Designing a nanobody against a YcgL domain-containing protein from Oleiagrimonas

Target sequence: MHCHVYASRRKTETYLWLRDPEQLEHLPEALQTLLGELRFVLEVELDAARKLPHQDTEQVLCNLREQGWHLQLPPGENA

Starting nanobody, numbered sequentially along the chain: DVQLVESGGGLVQPGGSLRLSCAASESISSSDIMAWYRQGPGEQRELVAVIFRFDQTAYADSVKGRFTISRDNAKNMVYLLMSNLRPEDTAVYYCNRDGRRPWGQGTQVTVSS

The predicted pose of the binder on its target:
């Protein structure tokens, strides 16, 4: 799955993963308010075999498939 | 329209704890996004905490580590547990469904010696 990753300027160490960059215009309002301005960071090919630091790859893929976005929080906040 | 009623506010000393409650008039599902906002004196309303699909939670940096949002879908309740309260947490707190109207009356939290 091809993913686009953005960093929040408002919330530190917080990233938004998207399948489709056009989804930026259709995010839930509370999510937009939480994140504020976003900065593009990178693109990545994600599959079930790829290990991510501090995240479950299957959960990331599930969120991207089910809702179109995945919220990556600072280590410890989500754990 | 879902009606939301906030309660549990009050006067508390710095360092204290308080739990806010939000009662919804209709069922809250795991797919609903619920949030707490606050508005201090002379300030704009700001997001404090949000609970997303499947109970993923996130917080404003100003309250991270001190506040916990949760919900009980069986009871149609959303909660905000506030710990280690500071005077700057003084505000009217609002429960809301993803920024949608209508807003409730809120519940006042005052942190003062």
């Amino acid at each position: 799955m091809h993913c686009h990753v953005y960093a929040s300027r408002r919330k530190t160490e917080t990233y938004l993963w998207l399948r489709d960059p056009e989804q930026l215009e259709h995010l839930p309002e509370a999510l937009q308010t939480l994140l504020g301005e976003l900065r593009f960071v990178l693109e990545v090919e994600l599959d079930a075999a790829r290990k991510l630091p501090h995240q479950d790859t299957e959960q990331v893929l599930c969120n991207l498939r089910e809702q179109g976005w995945h919220l990556q929080l600072p280590p410890g906040e989500n754990a | 329209d879902v009606q939301l009623v906030e309660s549990g506010g009050g006067l508390v000393q710095p360092g204290g704890s308080l739990r806010l409650s939000c009662a919804a008039s209709e069922s809250i599902s795991s797919s609903d996004i619920m949030a707490w906002y606050r508005q201090g004196p002379g300030e704009q309303r700001e997001l404090v905490a949000v609970i997303f699909r499947f109970d993923q939670t996130a917080y404003a940096d100003s309250v991270k580590g001190r506040f916990t949002i949760s919900r009980d879908n069986a009871k149609n309740m959303v909660y905000l547990l506030m710990s280690n309260l500071r005077p700057e947490d003084t505000a009217v707190y609002y429960c809301n469904r993803d920024g949608r109207r209508p807003w409730g009356q809120g519940t006042q939290v005052t942190v003062s010696s």

Every structure and outcome here is a model's prediction of the interface, not a laboratory measurement.

Q: The binder's D98, in CDR3, rests against the target's P28 and E29 and hydrogen-bonds to the backbone of E29 and A30. Does D98->N improve predicted recognition over the parent, the best design so far?

A: No, predicted recognition worsens. N98 holds no lasting contact, and new contacts elsewhere do not compensate. The target's E29 and A30 begin a helix, where exposed backbone NH groups favor a negative charge, so a neutral amide probably suits the spot less.

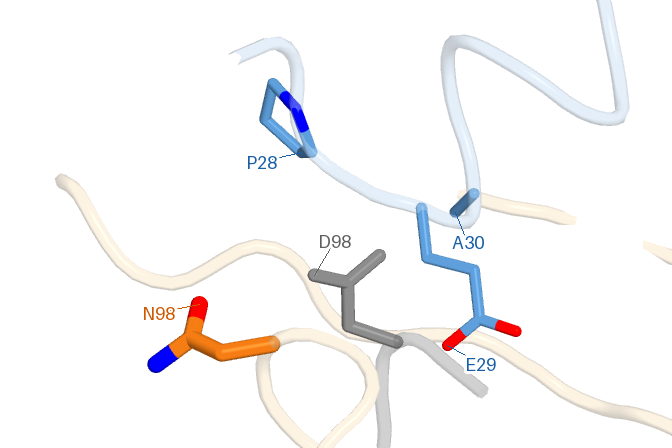
D98->N near the target's P28, E29 and A30, with the old side chain gray, the new one orange and target residues blue. These views use one predicted model apiece and draw its polar contacts as dashes; the description keeps to bonds found in a majority of the models.

Q: Should D98->F, which puts a ring in place of that hydrogen-bonding carboxylate, be considered a predicted gain-of-binding variant?

A: No, it loses much of its predicted binding, and the model cannot place the binder reliably. Phenylalanine is bulky and presumably offers the target's backbone nothing to bond with.

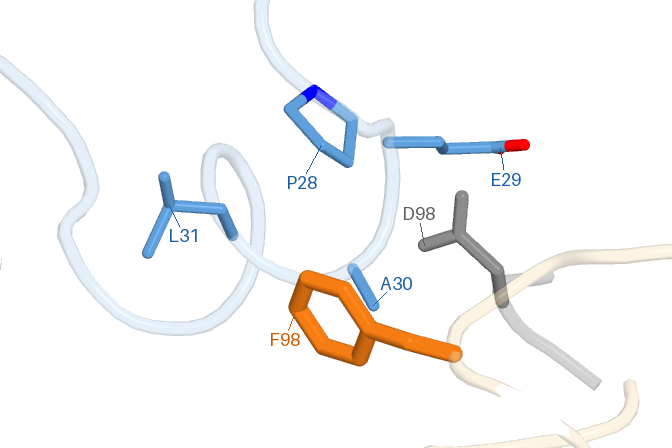
D98->F with the target's P28 through L31.

Q: D98->E lengthens the same side chain by one carbon. Does this variant retain less predicted affinity than the parent?

A: No, it retains about the same, although E98 only grazes the target's E29 and A30. The shared negative charge may be what makes this tolerable. The starting design remains the parent.

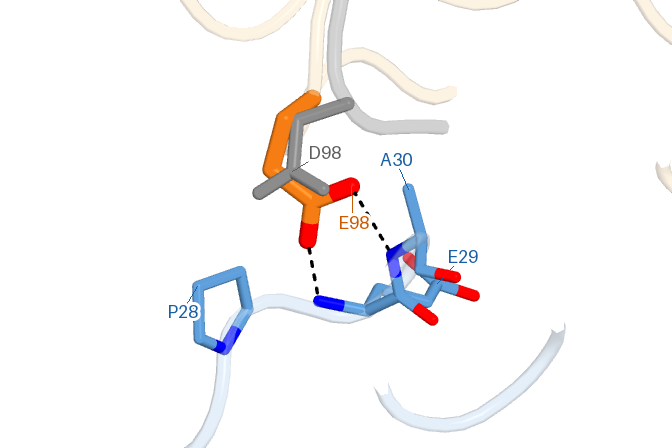
D98->E with the target's P28, E29 and A30.

Q: The binder's F52, in CDR2, lies against a hydrophobic patch formed by the target's L31, L34, W69 and L71. Is predicted binding lower or higher after F52->W?

A: Higher, and this variant becomes the parent. W52 contacts L31 and L71, and the binder's V50 now reaches L31, while the binder's L47 and A58 lose the target's T33 and L34, respectively. The larger ring may seat better, though the contacts alone do not explain the gain.

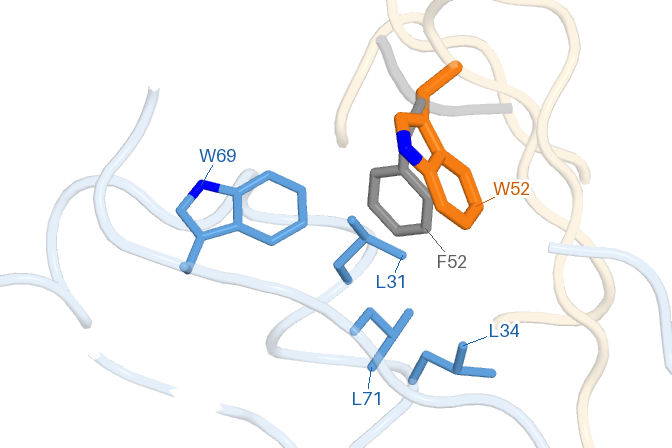
F52->W with the target's L31, L34, W69 and L71.

Q: The binder's I33, in CDR1, leans on the target's P28, beside the backbone that D98 grips. Does I33->S with D98->E improve predicted recognition?

A: No, it worsens sharply, with no dependable model of the complex. D98->E was neutral in the starting design, which casts suspicion on serine's reduced cover of P28, but neither change is tested alone in this parent.

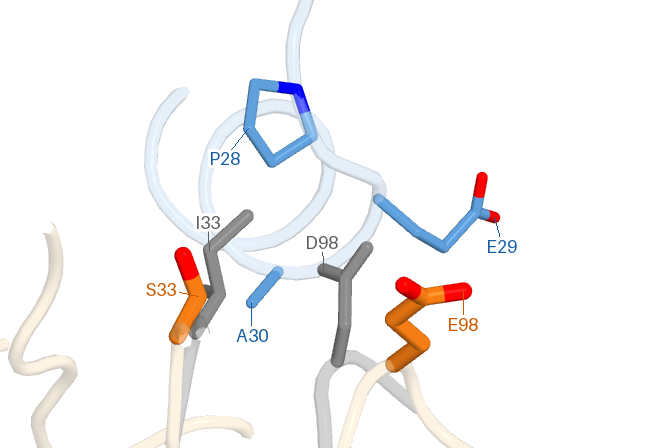
I33->S and D98->E overlaid on the earlier design's pose, with the target's P28, E29 and A30.

Q: The binder's V50, in CDR2, touches the target's L31. Should V50->L count as a predicted gain of binding?

A: No, predicted binding is neutral, and V50 stays. L50 meets the target's A30 and L34, but the binder's W52 loses L31 and its K64 loses a salt bridge to the target's E77. Gains and losses seem to cancel.

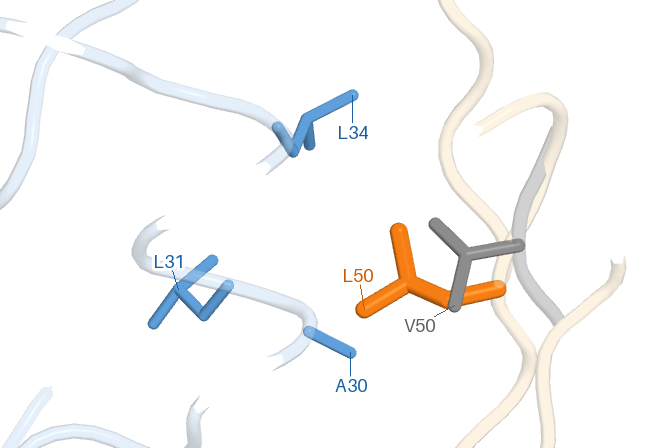
V50->L with the target's A30, L31 and L34.

Q: The binder's I33 contacts the target's P28, while its Y59, in CDR2, lies against the target's E77 and makes backbone hydrogen bonds to K11 and E77. Does the variant with I33->L and Y59->F retain less predicted affinity?

A: No, it retains about the same, and the parent stands. L33 extends its contact to A30 and L31, while F59 keeps only the bond to K11. The changes may offset each other, or both may matter little.

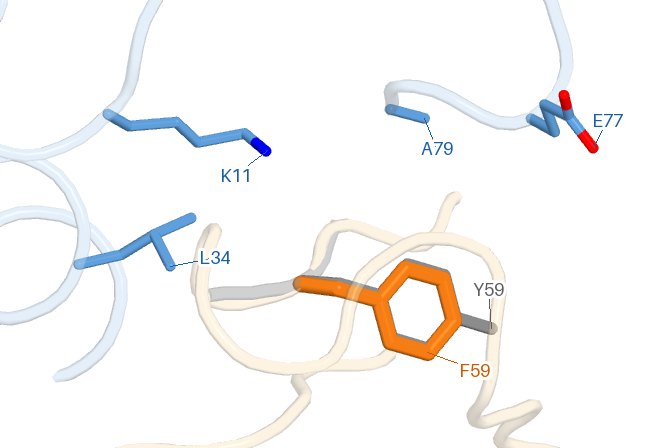
Y59->F with the target's K11, L34, E77 and A79.

Q: The binder's A35, in CDR1, just brushes the target's A30. Is predicted binding lower or higher after A35->S?

A: Lower. S35 brushes A30 too, but the binder's D98 slips off the target's P28 and E29, and the salt bridge from its K64 to E77 disappears. The added hydroxyl may disturb how nearby residues sit.

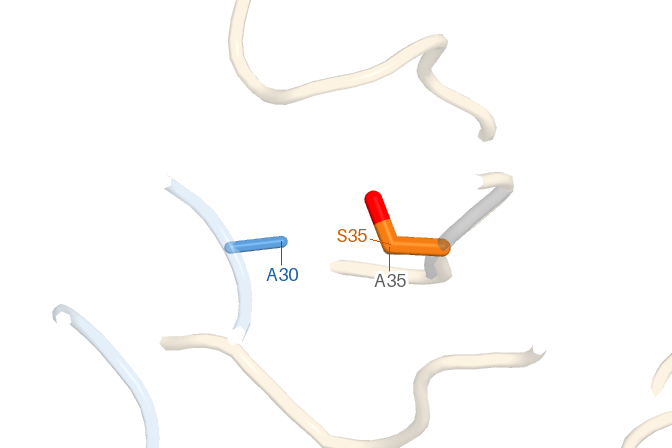
A35->S with the target's A30.

Q: In the parent, Q56 of CDR2 has no persistent target contact, while Y59 rests on the target's E77 and bonds through its backbone to K11 and E77. Does Q56->I with Y59->N improve predicted recognition?

A: Yes, it improves, and both changes carry forward. I56 lightly touches the target's L73 and N78, and N59 keeps the backbone bonds, suggesting they need no ring. The binder's L47 regains the target's T33, while its D61 and K64 lose salt bridges to K11 and E77. Neither change can be credited alone.

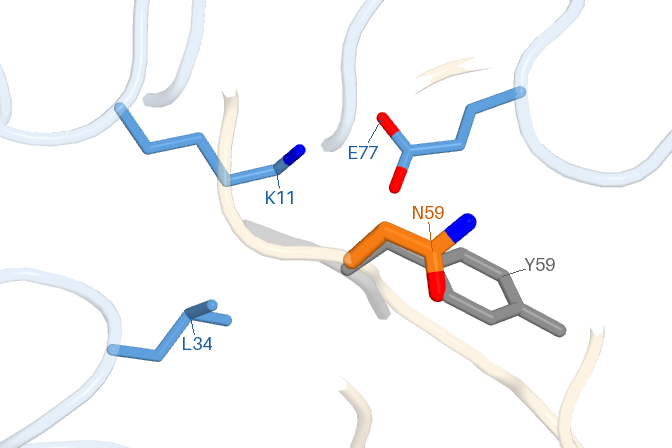
Y59->N with the target's K11, L34 and E77.

Q: The binder's A58, in CDR2, sits against the target's L73, and D98 still holds the backbone of E29 and A30. Should A58->V with D98->S be considered a predicted gain-of-binding variant?

A: No, the predicted loss is large, and the binder finds no convincing placement. Losing the charge at 98 is a plausible cause, though valine may also crowd L73.

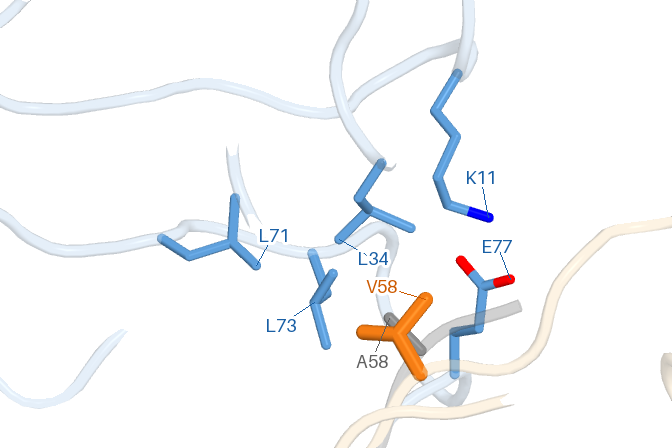
A58->V with the target's K11, L34, L71, L73 and E77.

Q: The binder's I33 touches the target's P28, and its W52 now touches L31, L71 and L73. Does the variant with I33->T and W52->Y retain less predicted affinity?

A: No, it holds more and becomes the parent. T33 keeps the contact with P28, Y52 meets L31, W69 and L71, and the binder's V50 gains the target's A30. Threonine preserves isoleucine's branching and tyrosine may fit the patch well, but their contributions cannot be separated.

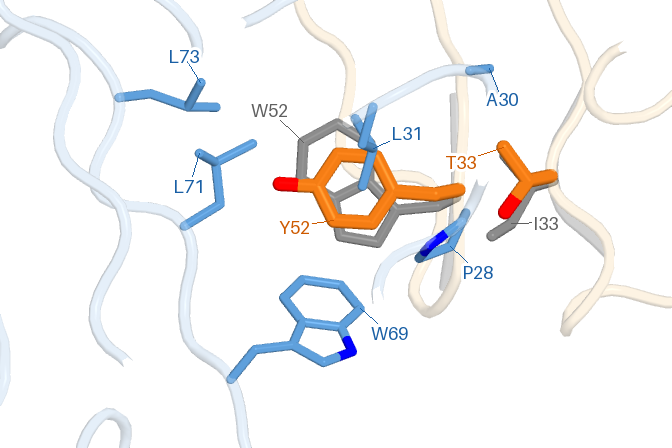
I33->T and W52->Y with the target's P28, A30, L31, W69, L71 and L73.

Q: The binder's D98 remains against the target's P28 and bonded to the backbone of E29 and A30. Is predicted binding lower or higher after D98->Y?

A: Far lower, with no trustworthy docking. As with phenylalanine, a large uncharged ring seems unsuited to the tip of this helix, even with a hydroxyl.

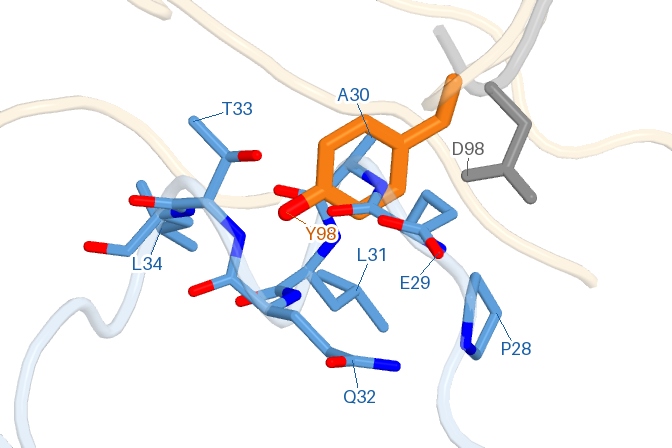
D98->Y overlaid on the earlier design's pose, with the target's P28 through L34.

Q: Does A58->S, at the binder's contact with the target's L73, improve predicted recognition when paired with D98->E at the E29 and A30 backbone?

A: No, it worsens greatly, and the model settles on no arrangement. A hydroxyl may be unwelcome beside leucine, or this parent may tolerate glutamate less well than the starting design did.

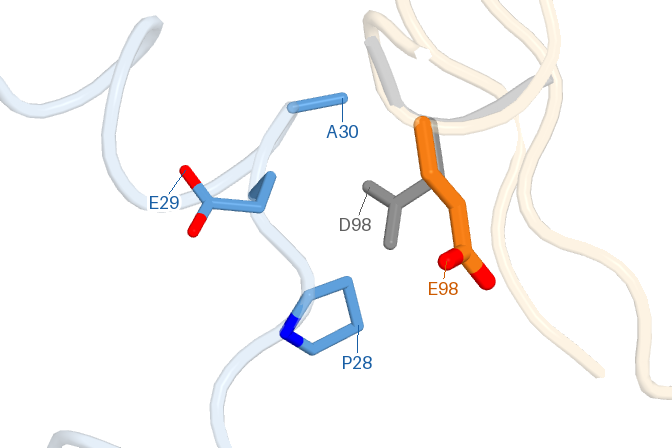
D98->E overlaid on the earlier design's pose, with the target's P28, E29 and A30.

Q: The binder's V50 contacts the target's A30 and L31, and its Y52 contacts L31, W69 and L71. Should V50->F with Y52->W count as a predicted gain of binding?

A: No, predicted binding falls steeply, and the placement becomes uncertain. Tryptophan served in earlier parents, so the likely trouble is F50, or two enlarged side chains competing for room around L31.

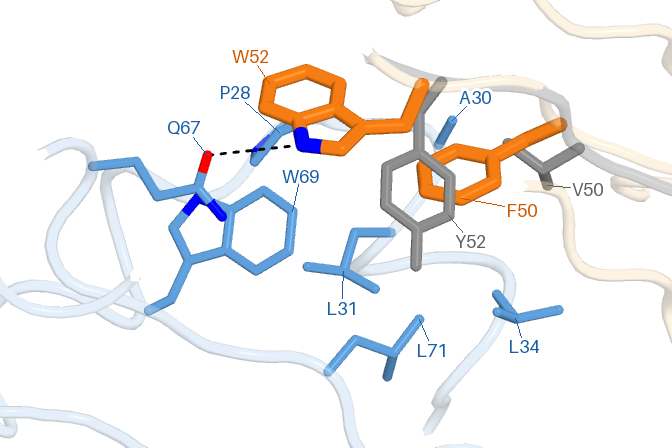
V50->F and Y52->W with the target's P28, A30, L31, L34, Q67, W69 and L71.

Q: The binder's R53, in CDR2, lies along the target's Q67 and hydrogen-bonds to it. Does the R53->Y variant retain less predicted affinity?

A: Yes, far less, and no reliable complex emerges. A rigid ring probably cannot reproduce arginine's reach and hydrogen bonding, and losing a positive charge near the target's E66 may also hurt.

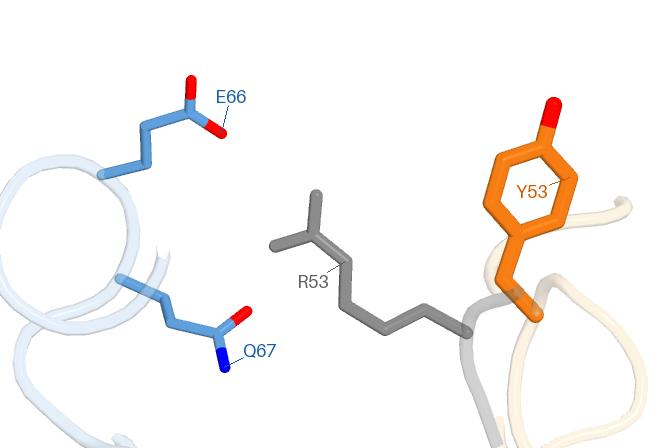
R53->Y overlaid on the earlier design's pose, with the target's E66 and Q67.

Q: The binder's T57, in CDR2, hydrogen-bonds to the target's N78 through both backbone and side chain, while D98 holds the E29 and A30 backbone. Is predicted binding lower or higher after T57->E with D98->E?

A: Much lower, with the binder's position left unresolved. E57 removes the bonding hydroxyl and may repel the target's E77, but D98->E could share the blame.

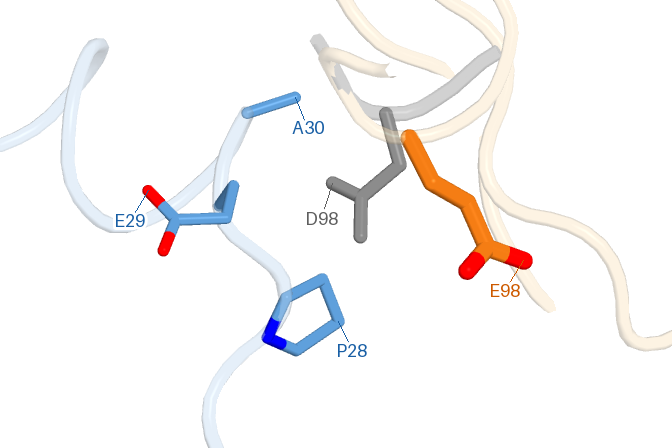
D98->E overlaid on the earlier design's pose, with the target's P28, E29 and A30.

The best design overall carries I33->T, F52->Y (by way of tryptophan), Q56->I and Y59->N. Its interface is confidently modelled, and its predicted binding is far better than the start's.

Final sequence: DVQLVESGGGLVQPGGSLRLSCAASESISSSDTMAWYRQGPGEQRELVAVIYRFDITANADSVKGRFTISRDNAKNMVYLLMSNLRPEDTAVYYCNRDGRRPWGQGTQVTVSS

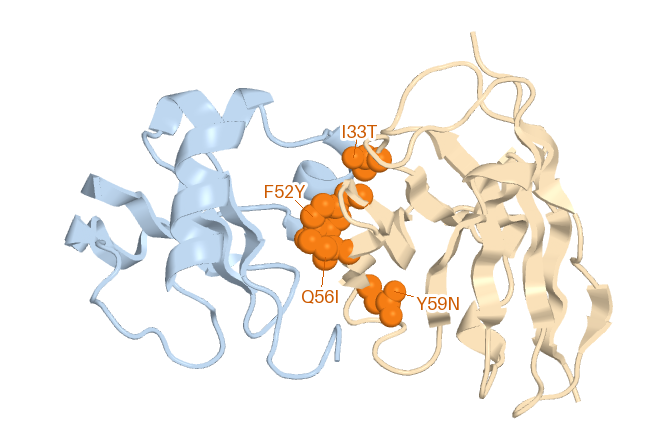
The final complex, target pale blue and binder pale orange, with side chains that differ from the start as orange spheres.

The predictions favor a binder with aspartate at 98 against the target's E29 and A30 backbone, arginine at 53 against Q67, and an aromatic ring at 52 over L31, W69 and L71. Around these, the binder's L47 and a modest aliphatic residue at 50 cover the target's A30 to L34 helix, threonine, isoleucine or leucine at 33 covers P28, and alanine at 58 meets L73. The binder's T57, N59 and D61 supply hydrogen bonds to the target's N78, E77, K11 and T12, while the salt bridges there appear dispensable.

The predictions disfavor uncharged residues at 98, tyrosine at 53 and serine at 35. They also warn against large rings at 50 and 52 together, and against pairing a replacement of D98, even glutamate, with S33, E57, S58 or V58.